Interviewer: What surface does this minibinder cover?

Designer: Mainly one helix and the following loop of a MarR family DNA-binding transcriptional regulator from Micrococcaceae, where methionine and tryptophan lie among arginines. All structures and binding changes here are computed predictions, not observations.

Interviewer: The target sequence is: MGMSHETAEELFGMLQMLDRVLRWGFRAHRQPDDPGPGAQATLFYLLRNEPARAKDIAEWLGIGAAPQSRQLADLEQNGLISREPDPDDARAARIRLTEEGRATVLALRERRIMVIQKSLAEMDATTADSAVTALRGVVEEMRDGLAEMIGQSPTRPTVPPPSTQALPSVAAPSRTDLTDSKDTA

The starting binder is: DWPFKLFDIMDDAADNAKDEEEAKKAKEKMEDVFEEYVEENGGASESDLKFFLRALSLFESYFKKKLAEQQ

How do they meet?

Designer: Binder helices 1 and 3 set nonpolar side chains against target M17 and W24, while binder D8 and D11 pair with arginines. Each mutant is built on and compared with the reference, the best design so far.

Interviewer: What do F51D and L58F do?

Designer: They are strongly disfavored by the calculation. In binder helix 3, F51 rests on target M17 and L58 on target W24; the mutant has no reliable placement. A charge beside methionine may be costly, as may a bulkier neighbor for tryptophan.

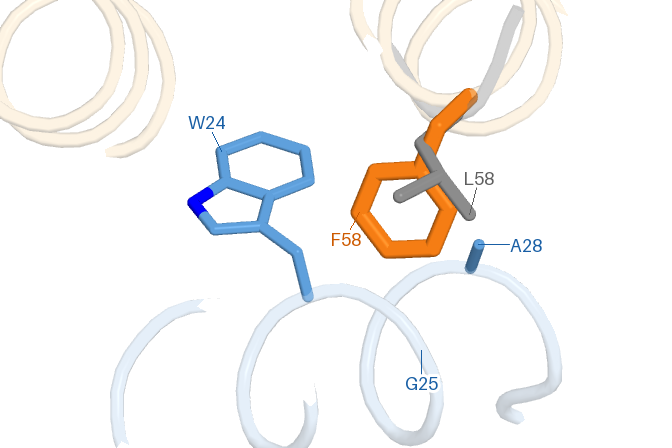
L58F overlaid on the reference pose near target W24, G25 and A28, with the old side chain gray, the new orange and target residues blue. Here and below, any dashes link polar atoms that lie close in one sampled model; some don't hold up in repeat predictions, and the text doesn't count them.

Interviewer: And D11N with L58I?

Designer: That mutant is predicted to bind far worse. D11, in binder helix 1, forms salt bridges with target R20 and R27 and a hydrogen bond with target W24. Asparagine lacks the charge, which could explain why no clear complex emerges, though isoleucine also alters the packing surface.

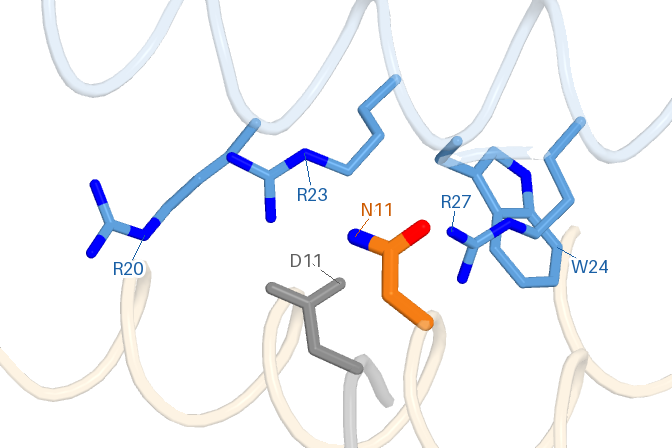
D11N beside target R20, W24 and R27.

Interviewer: How about Y62Q and K65D?

Designer: They are computed to be very unfavorable. Binder Y62 lies against target W24 and R27, and binder K65 hydrogen-bonds to the backbone of target A28. Helix 3 gives up both an aromatic ring and a hydrogen-bond donor, and the binding mode becomes uncertain.

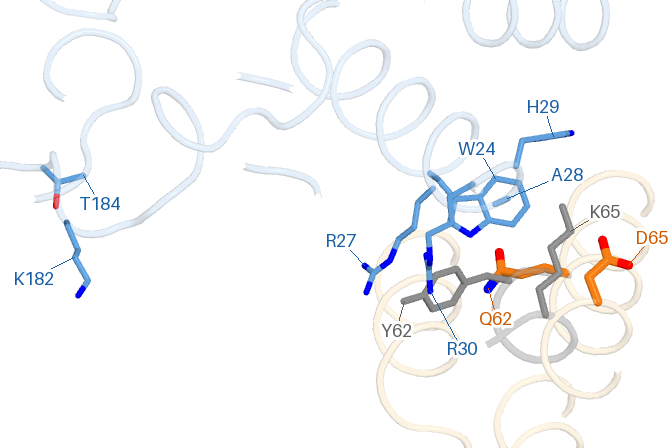
Y62Q and K65D near target W24, R27 and A28.

Interviewer: What happens with F4E, D8Y, D11S and N16R?

Designer: The set is predicted to be highly damaging, with no dependable pose. It removes the ring touching target Q16 and M17 and both acids paired with target R20. Those losses probably matter more than binder N16, which has no lasting contact.

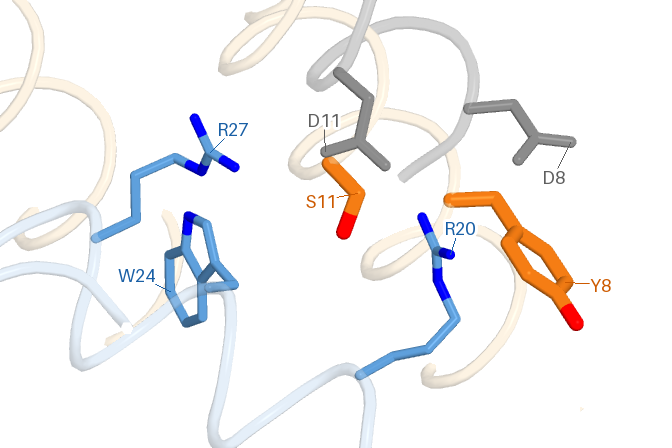
D11S and D8Y with target R20, W24 and R27.

Interviewer: And R54G with S61E?

Designer: This pair is favored by the calculation and becomes the reference. In binder helix 3, R54 only grazes target E122, and glycine has no stable contact. Glutamate at 61 settles against target A28, which serine hardly reaches. The extra reach may help, but neither substitution appears alone.

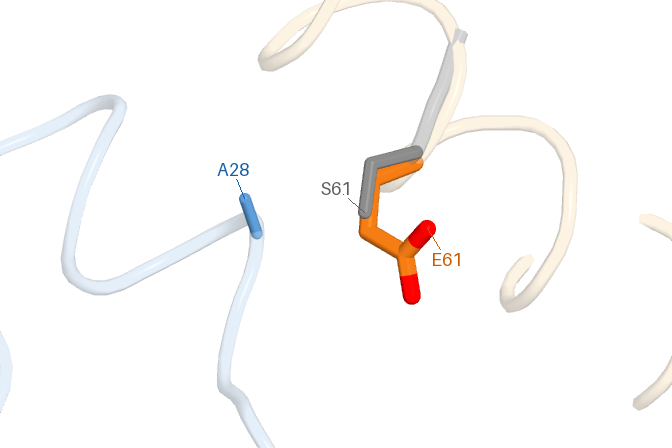
S61E beside target A28.

Interviewer: What do P3K and A23V do?

Designer: The mutant is predicted to bind better, so both carry forward. Lysine in helix 1 touches target M17 as proline does, and position 23 in helix 2 stays off the interface. Binder K50 loses a salt bridge to target E122. These contacts don't explain the gain.

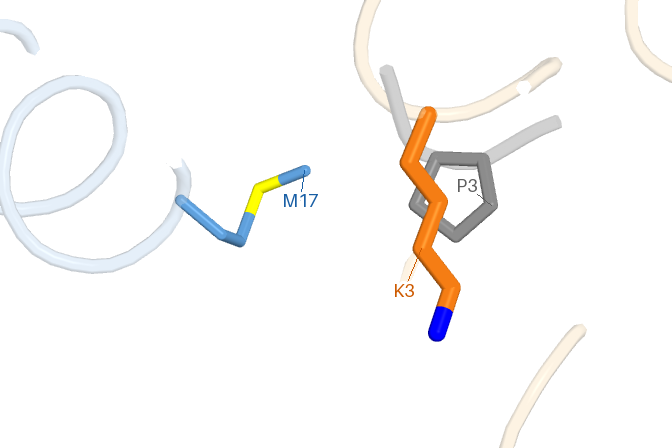
P3K next to target M17.

Interviewer: How about K3P, D8E, E61Q and Y62R?

Designer: Together they are heavily disfavored by the calculation, and the binder cannot be placed reliably. The reference side chains at 3, 8 and 61 meet target M17, R20 and A28, respectively. Binder Y62 touches target W24, R27 and R30, so arginine there might be repelled.

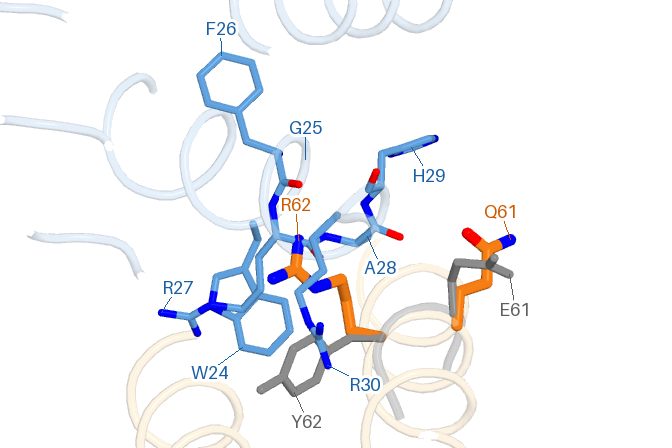
Y62R and E61Q overlaid on the reference pose near target W24, R27, A28 and R30.

Interviewer: And A14H, A26Y, E39K and D48E?

Designer: They are predicted to be advantageous, and all enter the reference. Alanine at 14 in helix 1 touches target W24; histidine reaches target R27 too. The other sites make no consistent contact before or after. Binder F4 also gains target G13, while binder F59 loses its packing against target W24. Histidine's broader surface is a plausible but unproven cause.

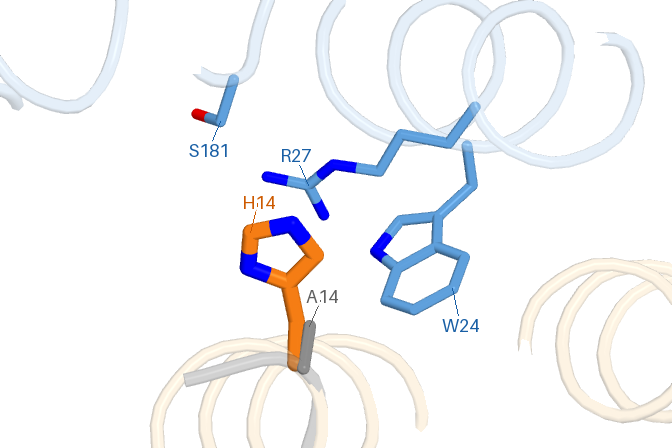
A14H near target W24 and R27, with the old binder overlaid on the new pose.

Interviewer: What about F4Y and F51Y?

Designer: They are computed to be unfavorable. Binder F4 covers target G13, Q16, M17 and R20. Tyrosine keeps M17 and hydrogen-bonds to the G13 backbone but loses the rest, while binder Y51 only skims M17. The new bond apparently cannot repay the lost packing.

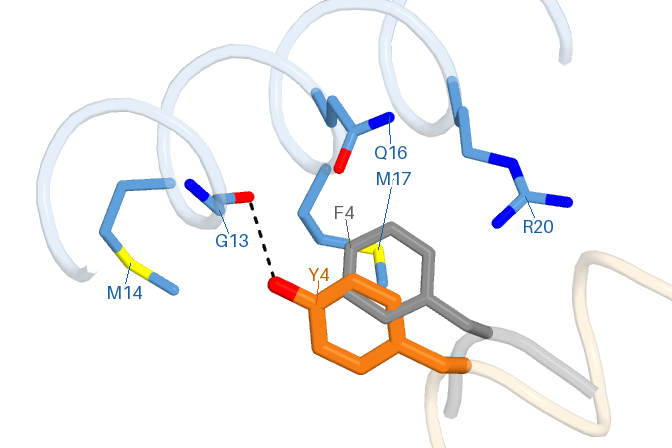
F4Y among target G13, Q16, M17 and R20.

Interviewer: And K3F, F7H, F51L and F59I?

Designer: This mutant is predicted to bind much worse and finds no convincing position. Binder K3 and F59 have only marginal contacts, but F7 spans target M17, R20, V21 and W24. Smaller, more polar histidine may cover that patch poorly, and F51L removes another ring from target M17.

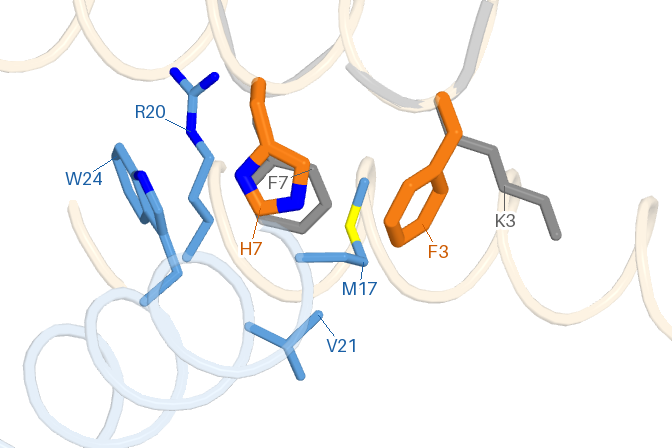
F7H and K3F overlaid on the reference pose near target M17, R20, V21 and W24.

Interviewer: What do F7W and D15A do?

Designer: They are strongly disfavored by the calculation. Tryptophan touches the same target residues, but the backbone hydrogen bond with target R20 shifts from binder position 7 to F4, which stops packing against that arginine. Position 15 has no persistent contact either way. The larger ring may disturb the fit, though such modest changes hardly explain the size of the drop.

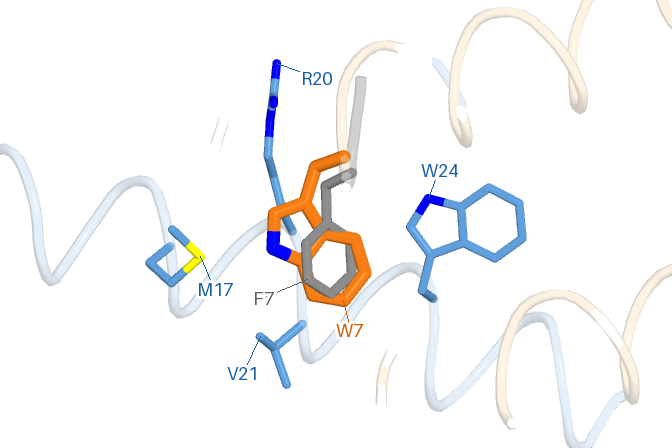
F7W against target M17, R20, V21 and W24.

Interviewer: How about D8E, D11R, F59V and E69R?

Designer: They are predicted to be severely damaging, leaving no well-defined complex. Binder D8 and D11 pair with target arginines, so reversing the charge at 11 probably brings repulsion. Changes beside target W24 at binder position 59, and target P32 at 69, may contribute.

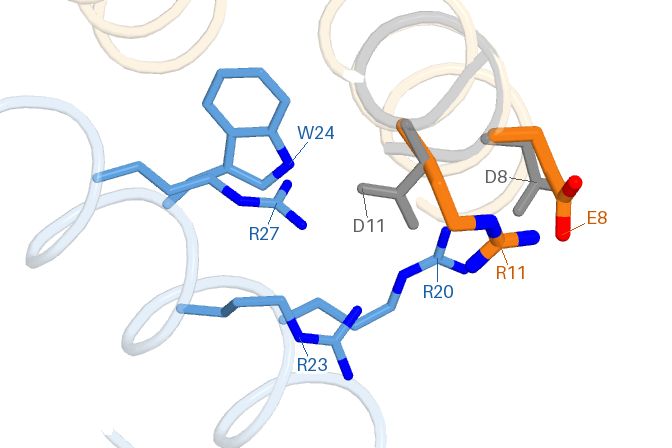
D11R and D8E overlaid on the reference pose near target R20, W24 and R27.

Interviewer: And D8Y with E69L?

Designer: The pair is computed to be very unfavorable, and the binder sits differently. Position 8 trades its salt bridge with target R20 for packing against target W24. Leucine at 69 keeps target P32 and adds D33. Losing the bridge may release helix 1 from its alignment.

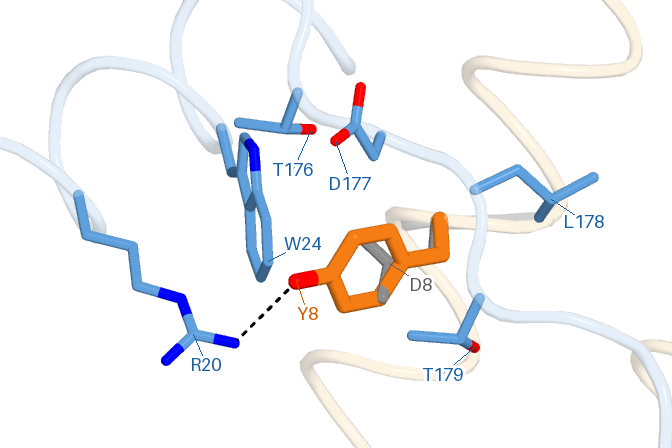
D8Y with target R20 and W24, the old binder overlaid on the new pose.

Interviewer: What happens with D11I and E69V?

Designer: Binding is predicted to be far worse, with no trustworthy arrangement. Isoleucine can supply neither aspartate's salt bridges nor its hydrogen bond to target W24, and valine shortens the side chain that meets target P32.

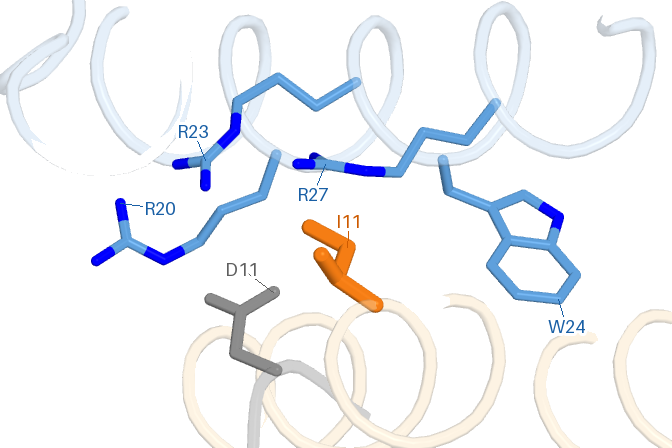
D11I beside target R20, W24 and R27.

Interviewer: And F4W, D11Q, F51Y and K65Y?

Designer: The calculation sharply disfavors them and leaves the pose unresolved. Two rings beside target M17 grow, the acid between target R20 and R27 becomes neutral, and the lysine bonding to the backbone of target A28 and R30 disappears. Any of these could contribute.

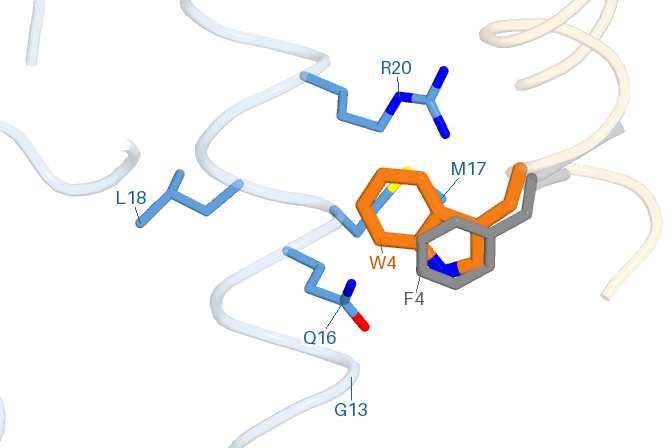
F4W overlaid on the reference pose near target G13, Q16, M17 and R20.

Interviewer: What about F4L with F7D?

Designer: That is predicted to be highly damaging, with no settled binding mode. Helix 1 loses both rings around target M17 and R20. Aspartate might suit an arginine, but probably fits badly against nonpolar M17 and V21 on the target.

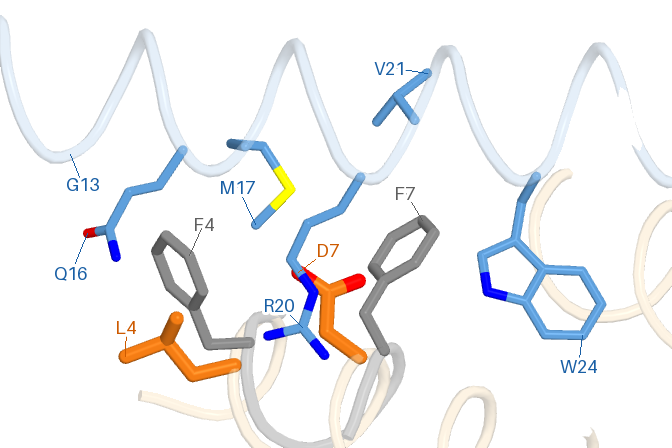
F7D and F4L overlaid on the reference pose near target M17, R20, V21 and W24.

Interviewer: And M10Q, D11E, D15L and E61P?

Designer: They are computed to be deeply unfavorable, and placement is uncertain. Binder M10 lies on target W24, while binder D15 has no regular partner. Glutamate at 11 keeps the charge but lengthens its reach, and proline may distort helix 3 beside target A28. We cannot tell whether D11E alone would be tolerated.

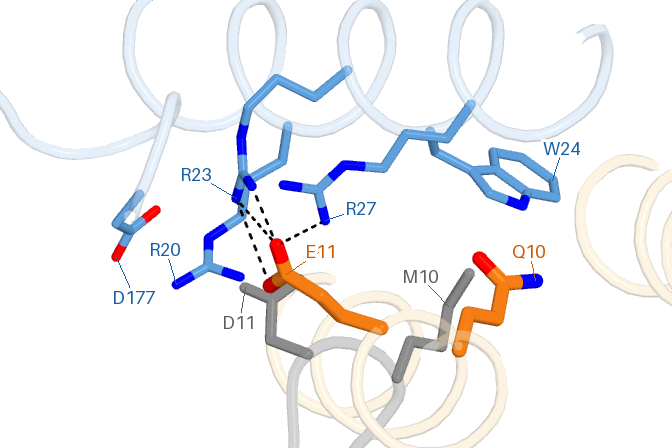
D11E and M10Q near target R20, W24 and R27.

Interviewer: What do D11F and F63Y do?

Designer: The mutant is predicted to bind much worse and lacks a credible pose. Binder F63 in helix 3 only brushes target W24, so the likelier cause is replacing the salt bridges and hydrogen bond of binder D11 with a nonpolar ring.

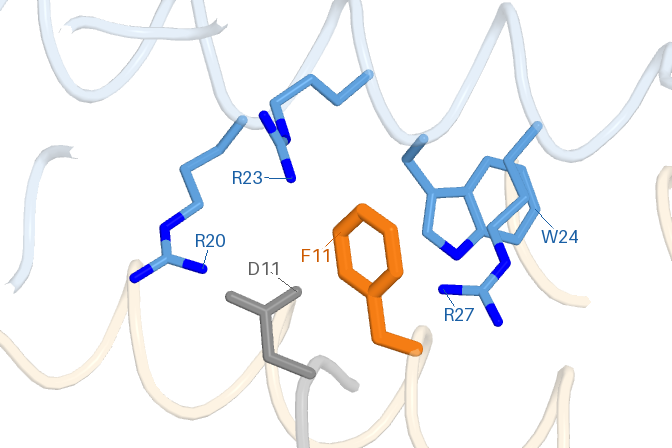
D11F beside target R20, W24 and R27.

Interviewer: Which design comes out best?

Designer: The one carrying P3K, A14H, A23V, A26Y, E39K, D48E, R54G and S61E, which is predicted to bind far better than the start, with a confidently modelled interface. Its sequence is: DWKFKLFDIMDDAHDNAKDEEEVKKYKEKMEDVFEEYVKENGGASESELKFFLGALSLFEEYFKKKLAEQQ

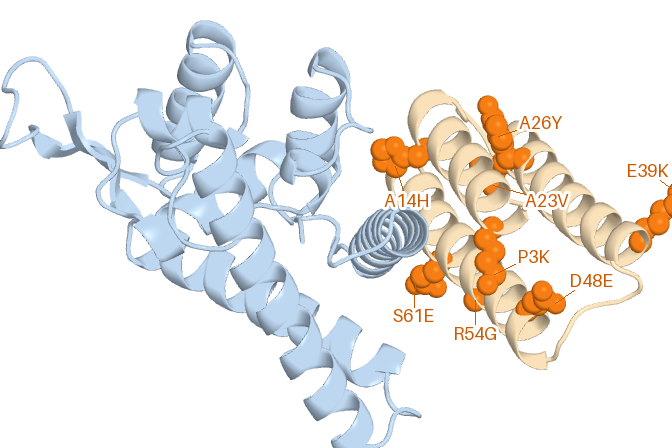
The whole final complex, with the target pale blue, the binder pale orange and side chains that differ from the start as orange spheres.

Interviewer: So what does this target want from a binder?

Designer: The predictions favor phenylalanines at binder positions 4, 7 and 51 around target M17, and aspartates at 8 and 11 facing target R20, with 11 also engaging target W24 and R27. Binder F7, M10, H14, L58 and Y62 surround that tryptophan with rings and nonpolar surface. Toward the loop, binder E61 reaches target A28, binder K65 donates hydrogen bonds to the target backbone, and binder E69 rests on target P32.

They disfavor mutants that replace either aspartate, remove the ring at 62, or make those phenylalanines larger, smaller or more polar. Because the substitutions come in groups, each preference is an inference, but every predicted gain keeps this core and changes its rim or sites beyond it.